Mutation-by-mutation notes on an 88-residue minibinder against a bacterial Cro/Cl family transcriptional regulator

Target, a bacterial Cro/Cl family transcriptional regulator (the sequence may be a single domain of it): MQKQTLADFVRENGQAKAADAIGVHQTAISKAVRTGRKIFVIQLPDGRVEAEELRPFPSSKHQTDQVA
Starting minibinder, the first template: DHSHLYELRFRIRLDENGNLVYIVELLKGDEIIYEVAKVKKPGTTKDSIREKFLKPFRKALSKIFPEEESERRFKYFKELLKEFLNLQ

A model of the two together, with the target as the first chain:
Amino acid sequence: MQKQTLADFVRENGQAKAADAIGVHQTAISKAVRTGRKIFVIQLPDGRVEAEELRPFPSSKHQTDQVA
Amino acid sequence: DHSHLYELRFRIRLDENGNLVYIVELLKGDEIIYEVAKVKKPGTTKDSIREKFLKPFRKALSKIFPEEESERRFKYFKELLKEFLNLQ
């Protein structure tokens, strides 16, 4: 299993192959790379590809402390 | 419990029939504490897929967090889910 950024995957394989492997449109790939979304591509041993995006999930998106 | 950070992990893959599978996982540290996977079947919309995540996550968050916190987290979950589904 190999994991790399979407940007690296696109650089190595091209947008068309990345779009086909993940199952999304090329414009979505281009936009995600351009806007710096933290998307990773996971290449499985059987050759299938998954994409993932990890997002922080705080109790409040603009709160930095908790009610005491 | 060495982490108070929760994360959402959004995943997408193709199944053996070529259908998109959307997966959303709630993490506490490195542990998956809730997960929903939905297949986008031919003829269904992204709005239909969105709804299939909203109901179970609303319930899951209400069980995991106090009422006010679960409401705030659910509103933010909807924003993050919208961003993920617009990846398409």

Every structure and every binding outcome below comes from computation; nothing here was measured at the bench.

1. The first variant carries Leu8 to Asn, Arg11 to Tyr and Arg73 to Ala. Leu8 and Arg11 sit on the binder's first strand: Leu8 pairs backbone to backbone with target Arg55 and rests on target Phe57, while Arg11 forms a salt bridge with target Glu50 and lies against Glu52. Arg73, on the second helix, hydrogen-bonds through its side chain to the backbone of Phe57 and also touches Ser59. Mutant Leu8 to Asn, Arg11 to Tyr, Arg73 to Ala; predicted target binding is strongly diminished. The template stays. The model doesn't settle on a placement for any of the three new residues, so there are no new contacts to read. Losing a greasy side chain and two positive charges together is a plausible cause, but the variant can't divide the blame.

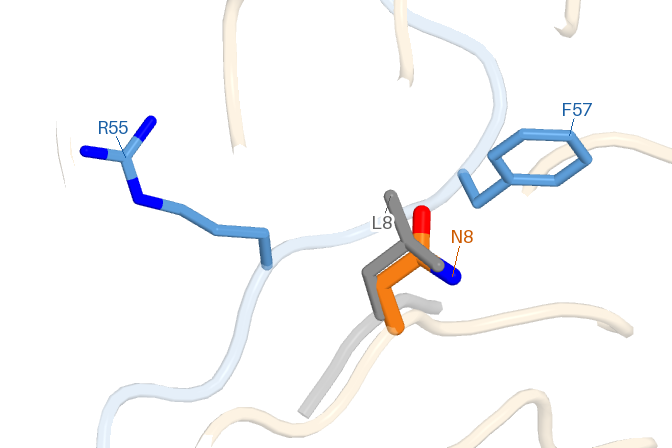
Close-up of Leu8 to Asn near target Arg55 and Phe57, with the old side chain in gray, the new one in orange and the target's residues in blue. The close-ups each come from a single predicted structure, whose polar contacts are dashed; some don't hold up in repeat predictions, and the text doesn't count them.

2. Next come Glu7 to Ser, Tyr76 to Leu and Glu83 to Lys. Glu7 (first strand) lies against target Leu54. Tyr76 (second helix) covers Phe57 and Pro58. Glu83, further along that helix, has a backbone hydrogen bond to target Arg37 and a side-chain salt bridge with Arg55. QC pass | mut Glu7 to Ser, Tyr76 to Leu, Glu83 to Lys | predicted affinity flag: FLAT. The template is unchanged. Ser7 still touches Leu54, and Leu76 covers Phe57, Pro58 and Ser59. Lys83 keeps the backbone bond but now puts a positive charge near Arg55. Elsewhere, binder Arg13 picks up a salt bridge with Glu50, which may offset that repulsion.

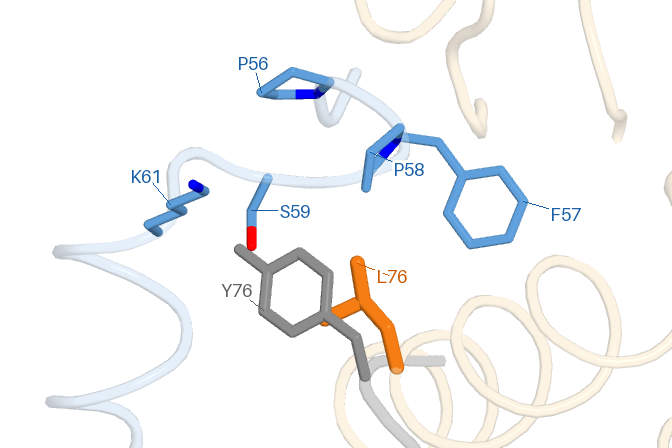
Close-up of Tyr76 to Leu, with target Pro56, Phe57, Pro58, Ser59 and Lys61 drawn.

3. This variant combines Arg13 to Met, Leu14 to Phe and Tyr76 to Trp. Arg13 and Leu14 are neighbors on the first strand. Arg13 lies along target Glu50 but has target Arg48, a like charge, close by; Leu14 sits on Ile22 and Gly23. Tyr76 covers Phe57 and Pro58. Under these three mutations, predicted affinity for the target holds roughly steady, and the template stays. Met13 still touches Glu50, Phe14 keeps its two contacts and adds a backbone hydrogen bond to Arg48, and Trp76 reaches His62 as well. Binder Arg9 loses its contact with Glu52. The likely reading is that one nonpolar side chain replaces another at 14 and one aromatic replaces another at 76, so little changes overall.

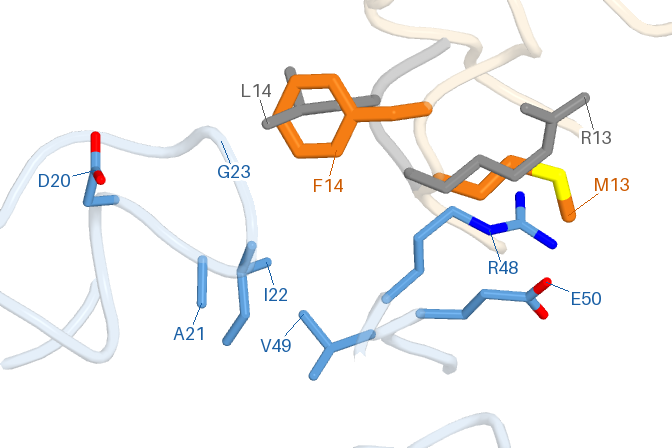
Close-up of Leu14 to Phe and Arg13 to Met, with target Asp20, Ala21, Ile22, Gly23, Arg48, Val49 and Glu50 drawn.

4. A single mutation here: Leu87 to Phe. Leu87 is in the loop at the binder's C-terminal end, touching target Ala28 and Ile39. It seems that Leu87 to Phe, when placed in the template, is favorable to binding, by prediction. This variant becomes the new template. Phe87 keeps both old contacts and adds Leu6, Val24, Ile29 and Ala32, all nonpolar. The larger aromatic side chain probably fills this greasy patch better than leucine does, and since nothing else was changed, the predicted gain belongs to this mutation.

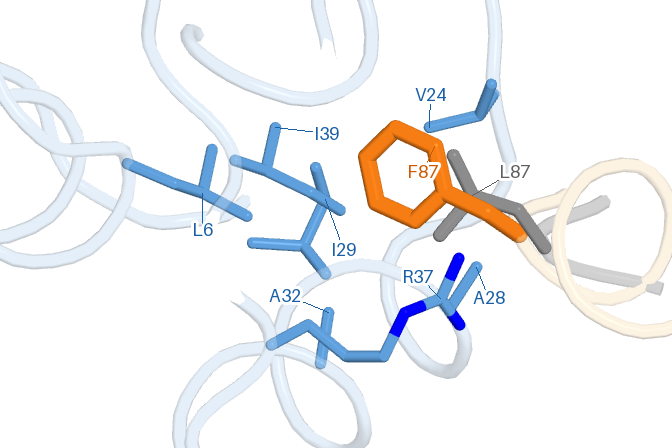
Close-up of Leu87 to Phe, with target Leu6, Val24, Ala28, Ile29, Ala32, Arg37 and Ile39 drawn.

5. On the Phe87 template, the mutations are Phe10 to Ile, Leu14 to Gly and Phe77 to Trp. Phe10 (first strand) pairs backbone to backbone with target Glu53 and lies against Arg55. Leu14 sits on Ile22 and Gly23. Phe77 (second helix) rests on Phe57. Mutant Phe10 to Ile, Leu14 to Gly, Phe77 to Trp; predicted target binding is diminished, and the template stays. Ile10 keeps the strand pairing but loses Arg55. Gly14 gains backbone hydrogen bonds to Ile22 and Arg48 but has no side chain to pack. Trp77 has no lasting contact with the target. There are small gains at binder residues 11, 76 and 87, but the likely cost is side-chain packing lost at three places, and the variant doesn't say which matters most.

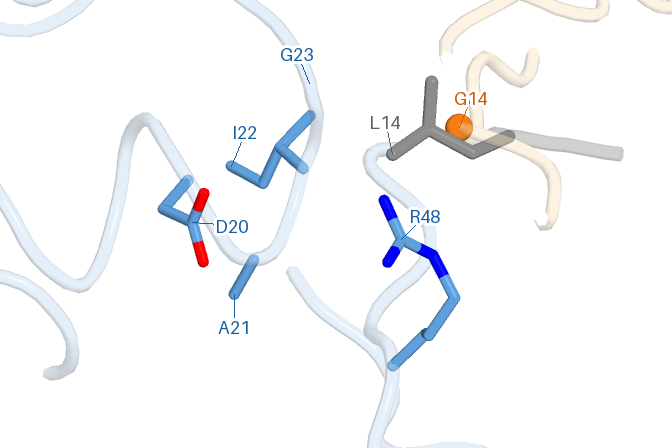
Close-up of Leu14 to Gly, with target Asp20, Ala21, Ile22, Gly23 and Arg48 drawn.

6. Leu5 to Ile is tried alone. Leu5 is in the loop just before the first strand and makes no steady contact with the target. QC pass | mut Leu5 to Ile | predicted affinity flag: FLAT. The template stays. Ile5 makes no steady contact either. It's a swap between two nonpolar side chains of the same size, away from the interface, so a flat result is what you'd expect.

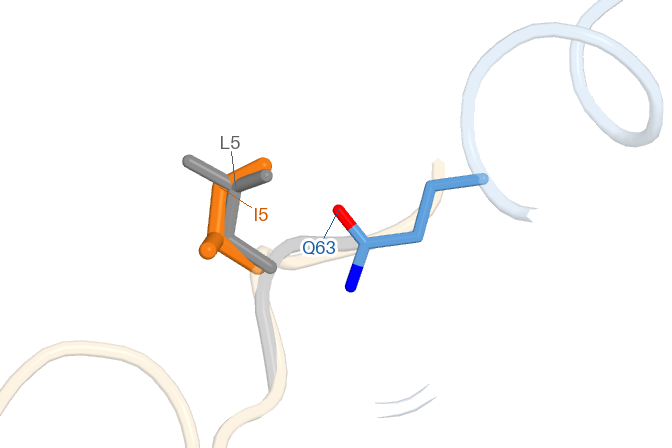
Close-up of Leu5 to Ile, with target Gln63 drawn.

7. The mutations are Leu27 to Asn, Glu83 to Thr and Phe87 to Gln. Leu27, on the second strand, only grazes target Leu54. Glu83 holds Arg37 through its backbone and Arg55 through its charge. Phe87 fills the patch of Leu6, Val24, Ala28, Ile29, Ala32 and Ile39. Under this set, predicted affinity for the target goes down, and by a lot. The template stays. Asn27 and Thr83 have no steady contact, and Gln87 leaves the nonpolar patch to lie against Arg37. Binder Glu7 and Ile12 also lose their packing, while Arg9 gains a salt bridge with Glu52. A polar side chain at 87 and a lost charge at 83 both look costly, though their shares can't be separated.

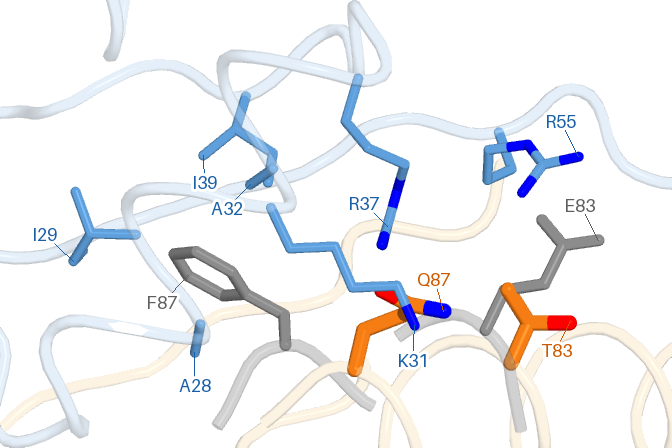
Close-up of Phe87 to Gln and Glu83 to Thr, with target Ala28, Ile29, Lys31, Ala32, Arg37, Ile39 and Arg55 drawn.

8. Here we have Pro66 to Ser, Tyr76 to Phe and Glu83 to Asp. Pro66 is in a loop away from the target; Tyr76 covers Phe57 and Pro58; Glu83 has its backbone bond to Arg37 and its salt bridge with Arg55. It seems that this trio, when placed in the template, is inconsequential for predicted binding. No change of template. Phe76 makes the same contacts as Tyr76, and Asp83 keeps both of the old interactions. The aromatic ring at 76 and the negative charge at 83 are both preserved, which probably explains the result.

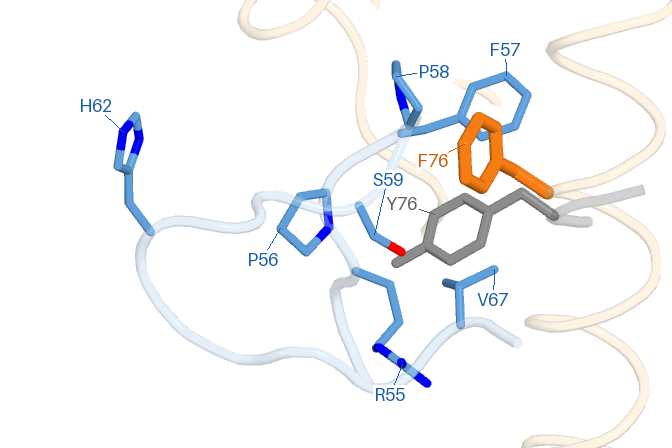
Close-up of Tyr76 to Phe, with target Arg55, Pro56, Phe57, Pro58, Ser59, His62 and Val67 drawn.

9. The next variant has Arg9 to Leu, Tyr76 to Leu and Asn86 to Gln. Arg9 (first strand) lies against target Leu54 in this template, Tyr76 covers Phe57 and Pro58, and Asn86, near the end of the second helix, makes only a glancing contact with Ala28. Mutant Arg9 to Leu, Tyr76 to Leu, Asn86 to Gln; predicted target binding is preserved at about the same level. The template stays. Leu9 touches Glu52 and Leu54, Leu76 adds Ser59 to the old pair, and Gln86 just brushes Ala28 and Lys31. Nonpolar contact appears to be enough at 9 and 76.

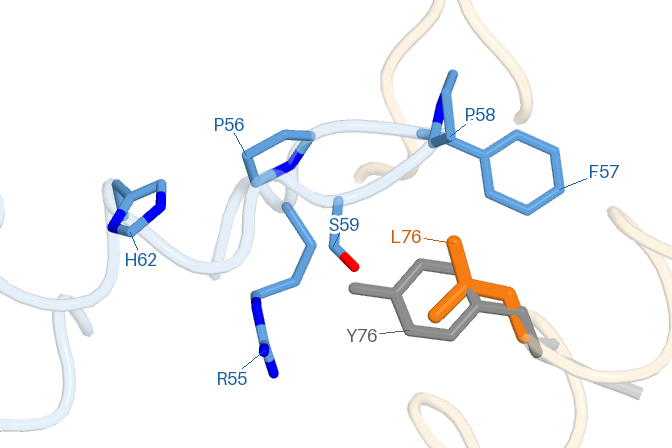
Close-up of Tyr76 to Leu, with target Arg55, Pro56, Phe57, Pro58, Ser59 and His62 drawn.

10. Arg9 to Leu returns, now with Glu68 to Lys and Arg72 to Lys. Arg9 lies against Leu54; Glu68 and Arg72 are on the second helix without steady target contact. QC pass | mut Arg9 to Leu, Glu68 to Lys, Arg72 to Lys | predicted affinity flag: FLAT. The template stays. Leu9 again touches Glu52 and Leu54, and the two lysines stay clear of the target. Even the charge reversal at 68 probably happens too far from the interface to matter.

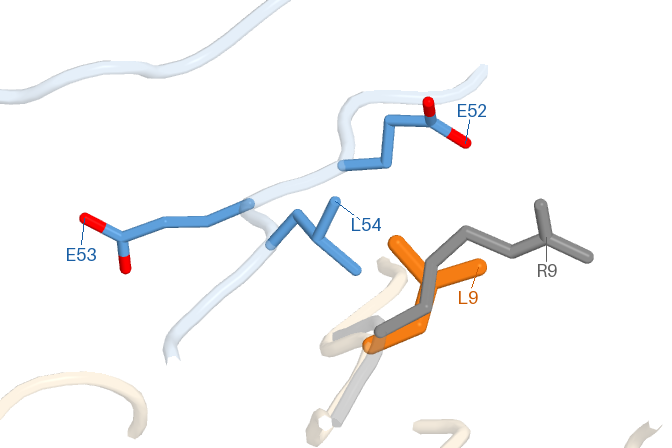
Close-up of Arg9 to Leu, with target Glu52, Glu53 and Leu54 drawn.

11. This one has His2 to Asn, Glu7 to Ser and Ala37 to Glu. His2 (N-terminal loop) and Ala37 (third strand) have no steady contact with the target, while Glu7 lies against Leu54. Under these mutations, predicted affinity for the target holds steady, give or take, and the template carries on. Ser7 still touches Leu54, and Asn2 and Glu37 touch nothing steadily. Glu7 has no charged partner on the target, so giving up its charge probably costs little.

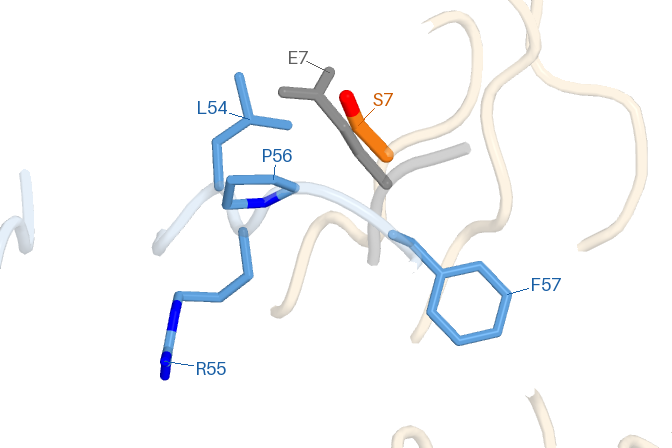
Close-up of Glu7 to Ser, with target Leu54, Arg55, Pro56 and Phe57 drawn.

12. Arg11 to Tyr, seen earlier in a group, is now tested alone. Arg11 forms the salt bridge with target Glu50 and lies against Glu52. It seems that Arg11 to Tyr, when placed in the template, is unfavorable to predicted binding. The template stays. Tyr11 still touches Glu52, but the salt bridge is gone. With no positive charge to answer Glu50, the loss makes sense, and here it can be pinned on the one mutation.

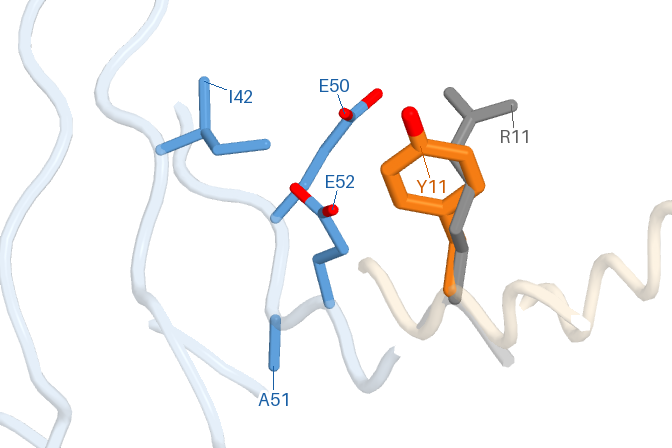
Close-up of Arg11 to Tyr, with target Ile42, Glu50, Ala51 and Glu52 drawn.

13. The same Arg11 to Tyr is joined by Phe10 to Tyr and Phe77 to Val. Phe10 pairs with the Glu53 backbone and lies against Arg55, Arg11 has its salt bridge with Glu50, and Phe77 rests on Phe57. Mutant Phe10 to Tyr, Arg11 to Tyr, Phe77 to Val; predicted target binding is greatly diminished. The template stays. Tyr10 keeps the pairing but loses Arg55, Tyr11 lacks the salt bridge, and Val77 still touches Phe57, though with a smaller side chain. Binder Phe84 gains a contact with Glu53. The lost charge at 11 likely accounts for part of the drop; how 10 and 77 share the rest is open.

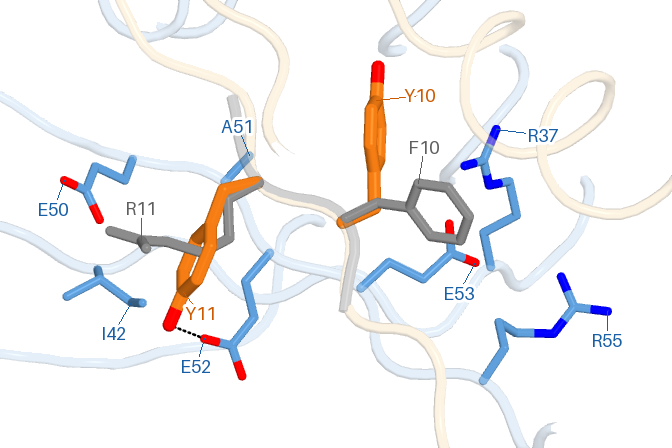
Close-up of Arg11 to Tyr and Phe10 to Tyr, with target Arg37, Ile42, Glu50, Ala51, Glu52, Glu53 and Arg55 drawn.

14. Arg72 to Thr is on its own. Arg72, on the second helix, has no steady target contact. QC pass | mut Arg72 to Thr | predicted affinity flag: FLAT. The template stays. Thr72 doesn't touch the target steadily either, so removing the charge here probably removes nothing the interface was using.

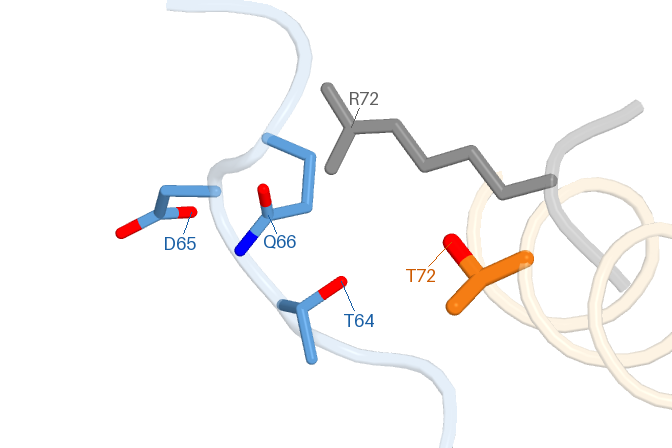
Close-up of Arg72 to Thr, with target Thr64, Asp65 and Gln66 drawn.

15. Back to the C-terminal loop with Phe87 to Met alone. Phe87 touches Leu6, Val24, Ala28, Ile29, Ala32 and Ile39. Under Phe87 to Met, predicted affinity for the target goes down. The template keeps Phe87. Met87 touches only Ala28 and Ile39, the same pair the original leucine had. Being nonpolar doesn't seem to be enough here; the aromatic ring likely covers the patch in a way methionine doesn't.

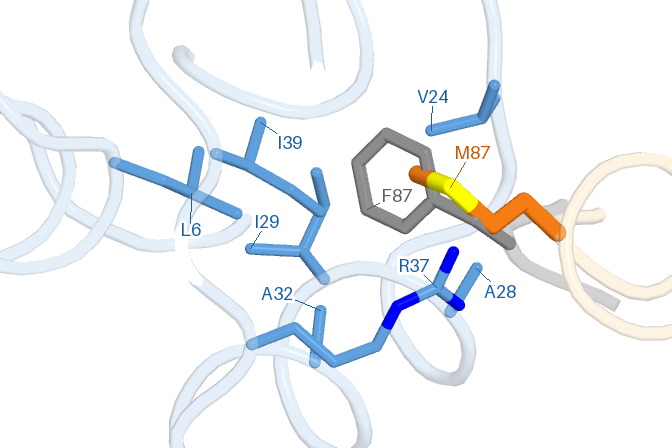
Close-up of Phe87 to Met, with target Leu6, Val24, Ala28, Ile29, Ala32, Arg37 and Ile39 drawn.

16. Three first-strand mutations: Tyr6 to Trp, Glu7 to Ser and Arg11 to Lys. Tyr6 pairs backbone to backbone with target Phe57 and also packs against it, Glu7 lies against Leu54, and Arg11 forms the salt bridge with Glu50 while touching Glu52. It seems that this trio, when placed in the template, is favorable to predicted binding. It becomes the new template. Trp6 and Ser7 keep the old contacts. Lys11 keeps the salt bridge and now packs on Glu50 instead of Glu52. Nearby, binder Asp15 gains a backbone hydrogen bond to Arg48. A larger aromatic at 6 and a retained positive charge at 11 both suit their surroundings, but the gain belongs to the group until the mutations are separated.

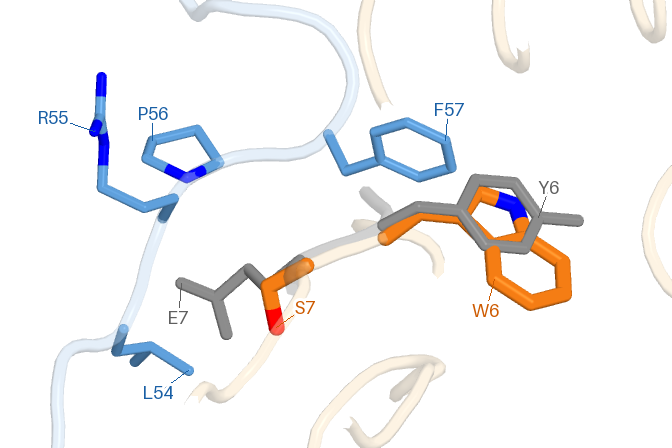
Close-up of Glu7 to Ser and Tyr6 to Trp, with target Leu54, Arg55, Pro56 and Phe57 drawn.

17. Lys75 to Ala is made on the updated template. Lys75 is on the second helix and has no steady contact with the target. Mutant Lys75 to Ala; predicted target binding is preserved, near enough. The template stays. Ala75 has no target contact either, so the lost charge and length probably go unnoticed at the interface.

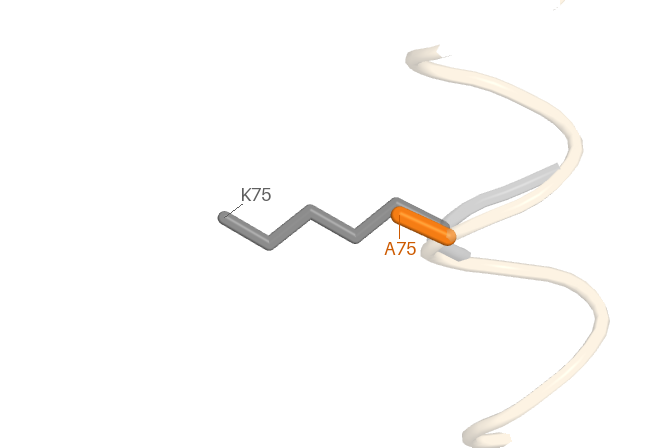
Close-up of Lys75 to Ala, where no target residue is close enough to be drawn.

18. Arg9 to Leu is finally tested alone. In this template Arg9 lies against both Glu52 and Leu54. QC pass | mut Arg9 to Leu | predicted affinity flag: FLAT. The template stays. Leu9 touches the same two residues. Arginine might have been expected to benefit from Glu52, but no salt bridge is modelled there in this template, so contact with Leu54 may be what counts.

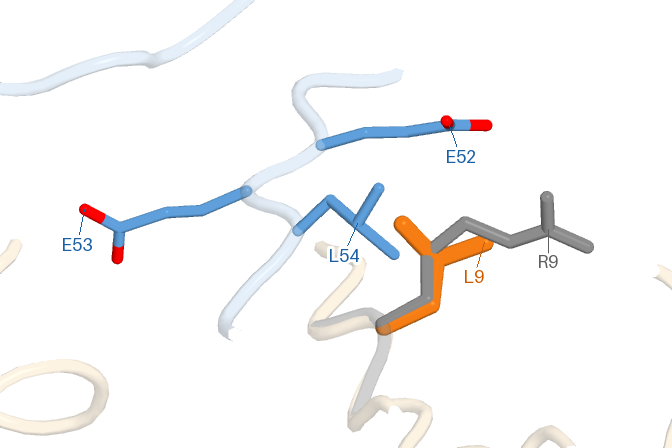
Close-up of Arg9 to Leu, with target Glu52, Glu53 and Leu54 drawn.

The best design overall is therefore the variant from paragraph 16. It differs from the start by Tyr6 to Trp, Glu7 to Ser, Arg11 to Lys and Leu87 to Phe, and its predicted binding is far better than the starting design's.

Final design: DHSHLWSLRFKIRLDENGNLVYIVELLKGDEIIYEVAKVKKPGTTKDSIREKFLKPFRKALSKIFPEEESERRFKYFKELLKEFLNFQ

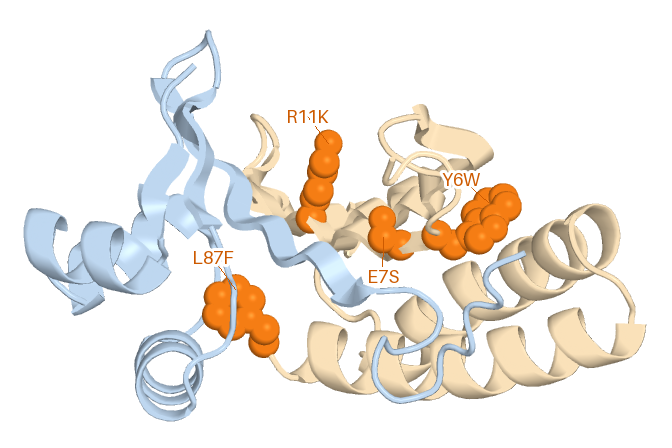
The whole final complex, with the target in pale blue, the binder in pale orange and the side chains that differ from the start as orange spheres.

What does this target want from a binder? The predictions favor a strand that pairs with the target's 51 to 57 stretch, as binder residues 6, 8, 10 and 12 do through their backbones. Around target Phe57 they favor nonpolar or aromatic side chains. Position 76 accepts Tyr, Phe, Trp or Leu, always tested in company, and Trp at 6 belongs to a winning group.

The clearest single lesson is position 87. The patch formed by Leu6, Val24, Ala28, Ile29, Ala32 and Ile39 wants phenylalanine; leucine and methionine are both predicted to be weaker, and glutamine appears in a variant that does far worse. Position 11 wants a positive charge facing Glu50: Arg and Lys both form the salt bridge, and Tyr alone lowers predicted binding. At 83, a negative charge suits Arg55, but Lys is tolerated in one mixed variant, so that preference is softer.

Positions 7 and 9 are forgiving, as Ser and Leu respectively keep the contact with Leu54. Positions 5, 72 and 75 lie off the interface and are poor places to look for gains. As for what to avoid, the predictions warn against polar side chains at 87 and loss of the charge at 11. More tentatively, because the evidence comes from mixed variants, they also warn against Asn at 8, Ala at 73, Gly at 14, and replacing Phe10 or Phe77.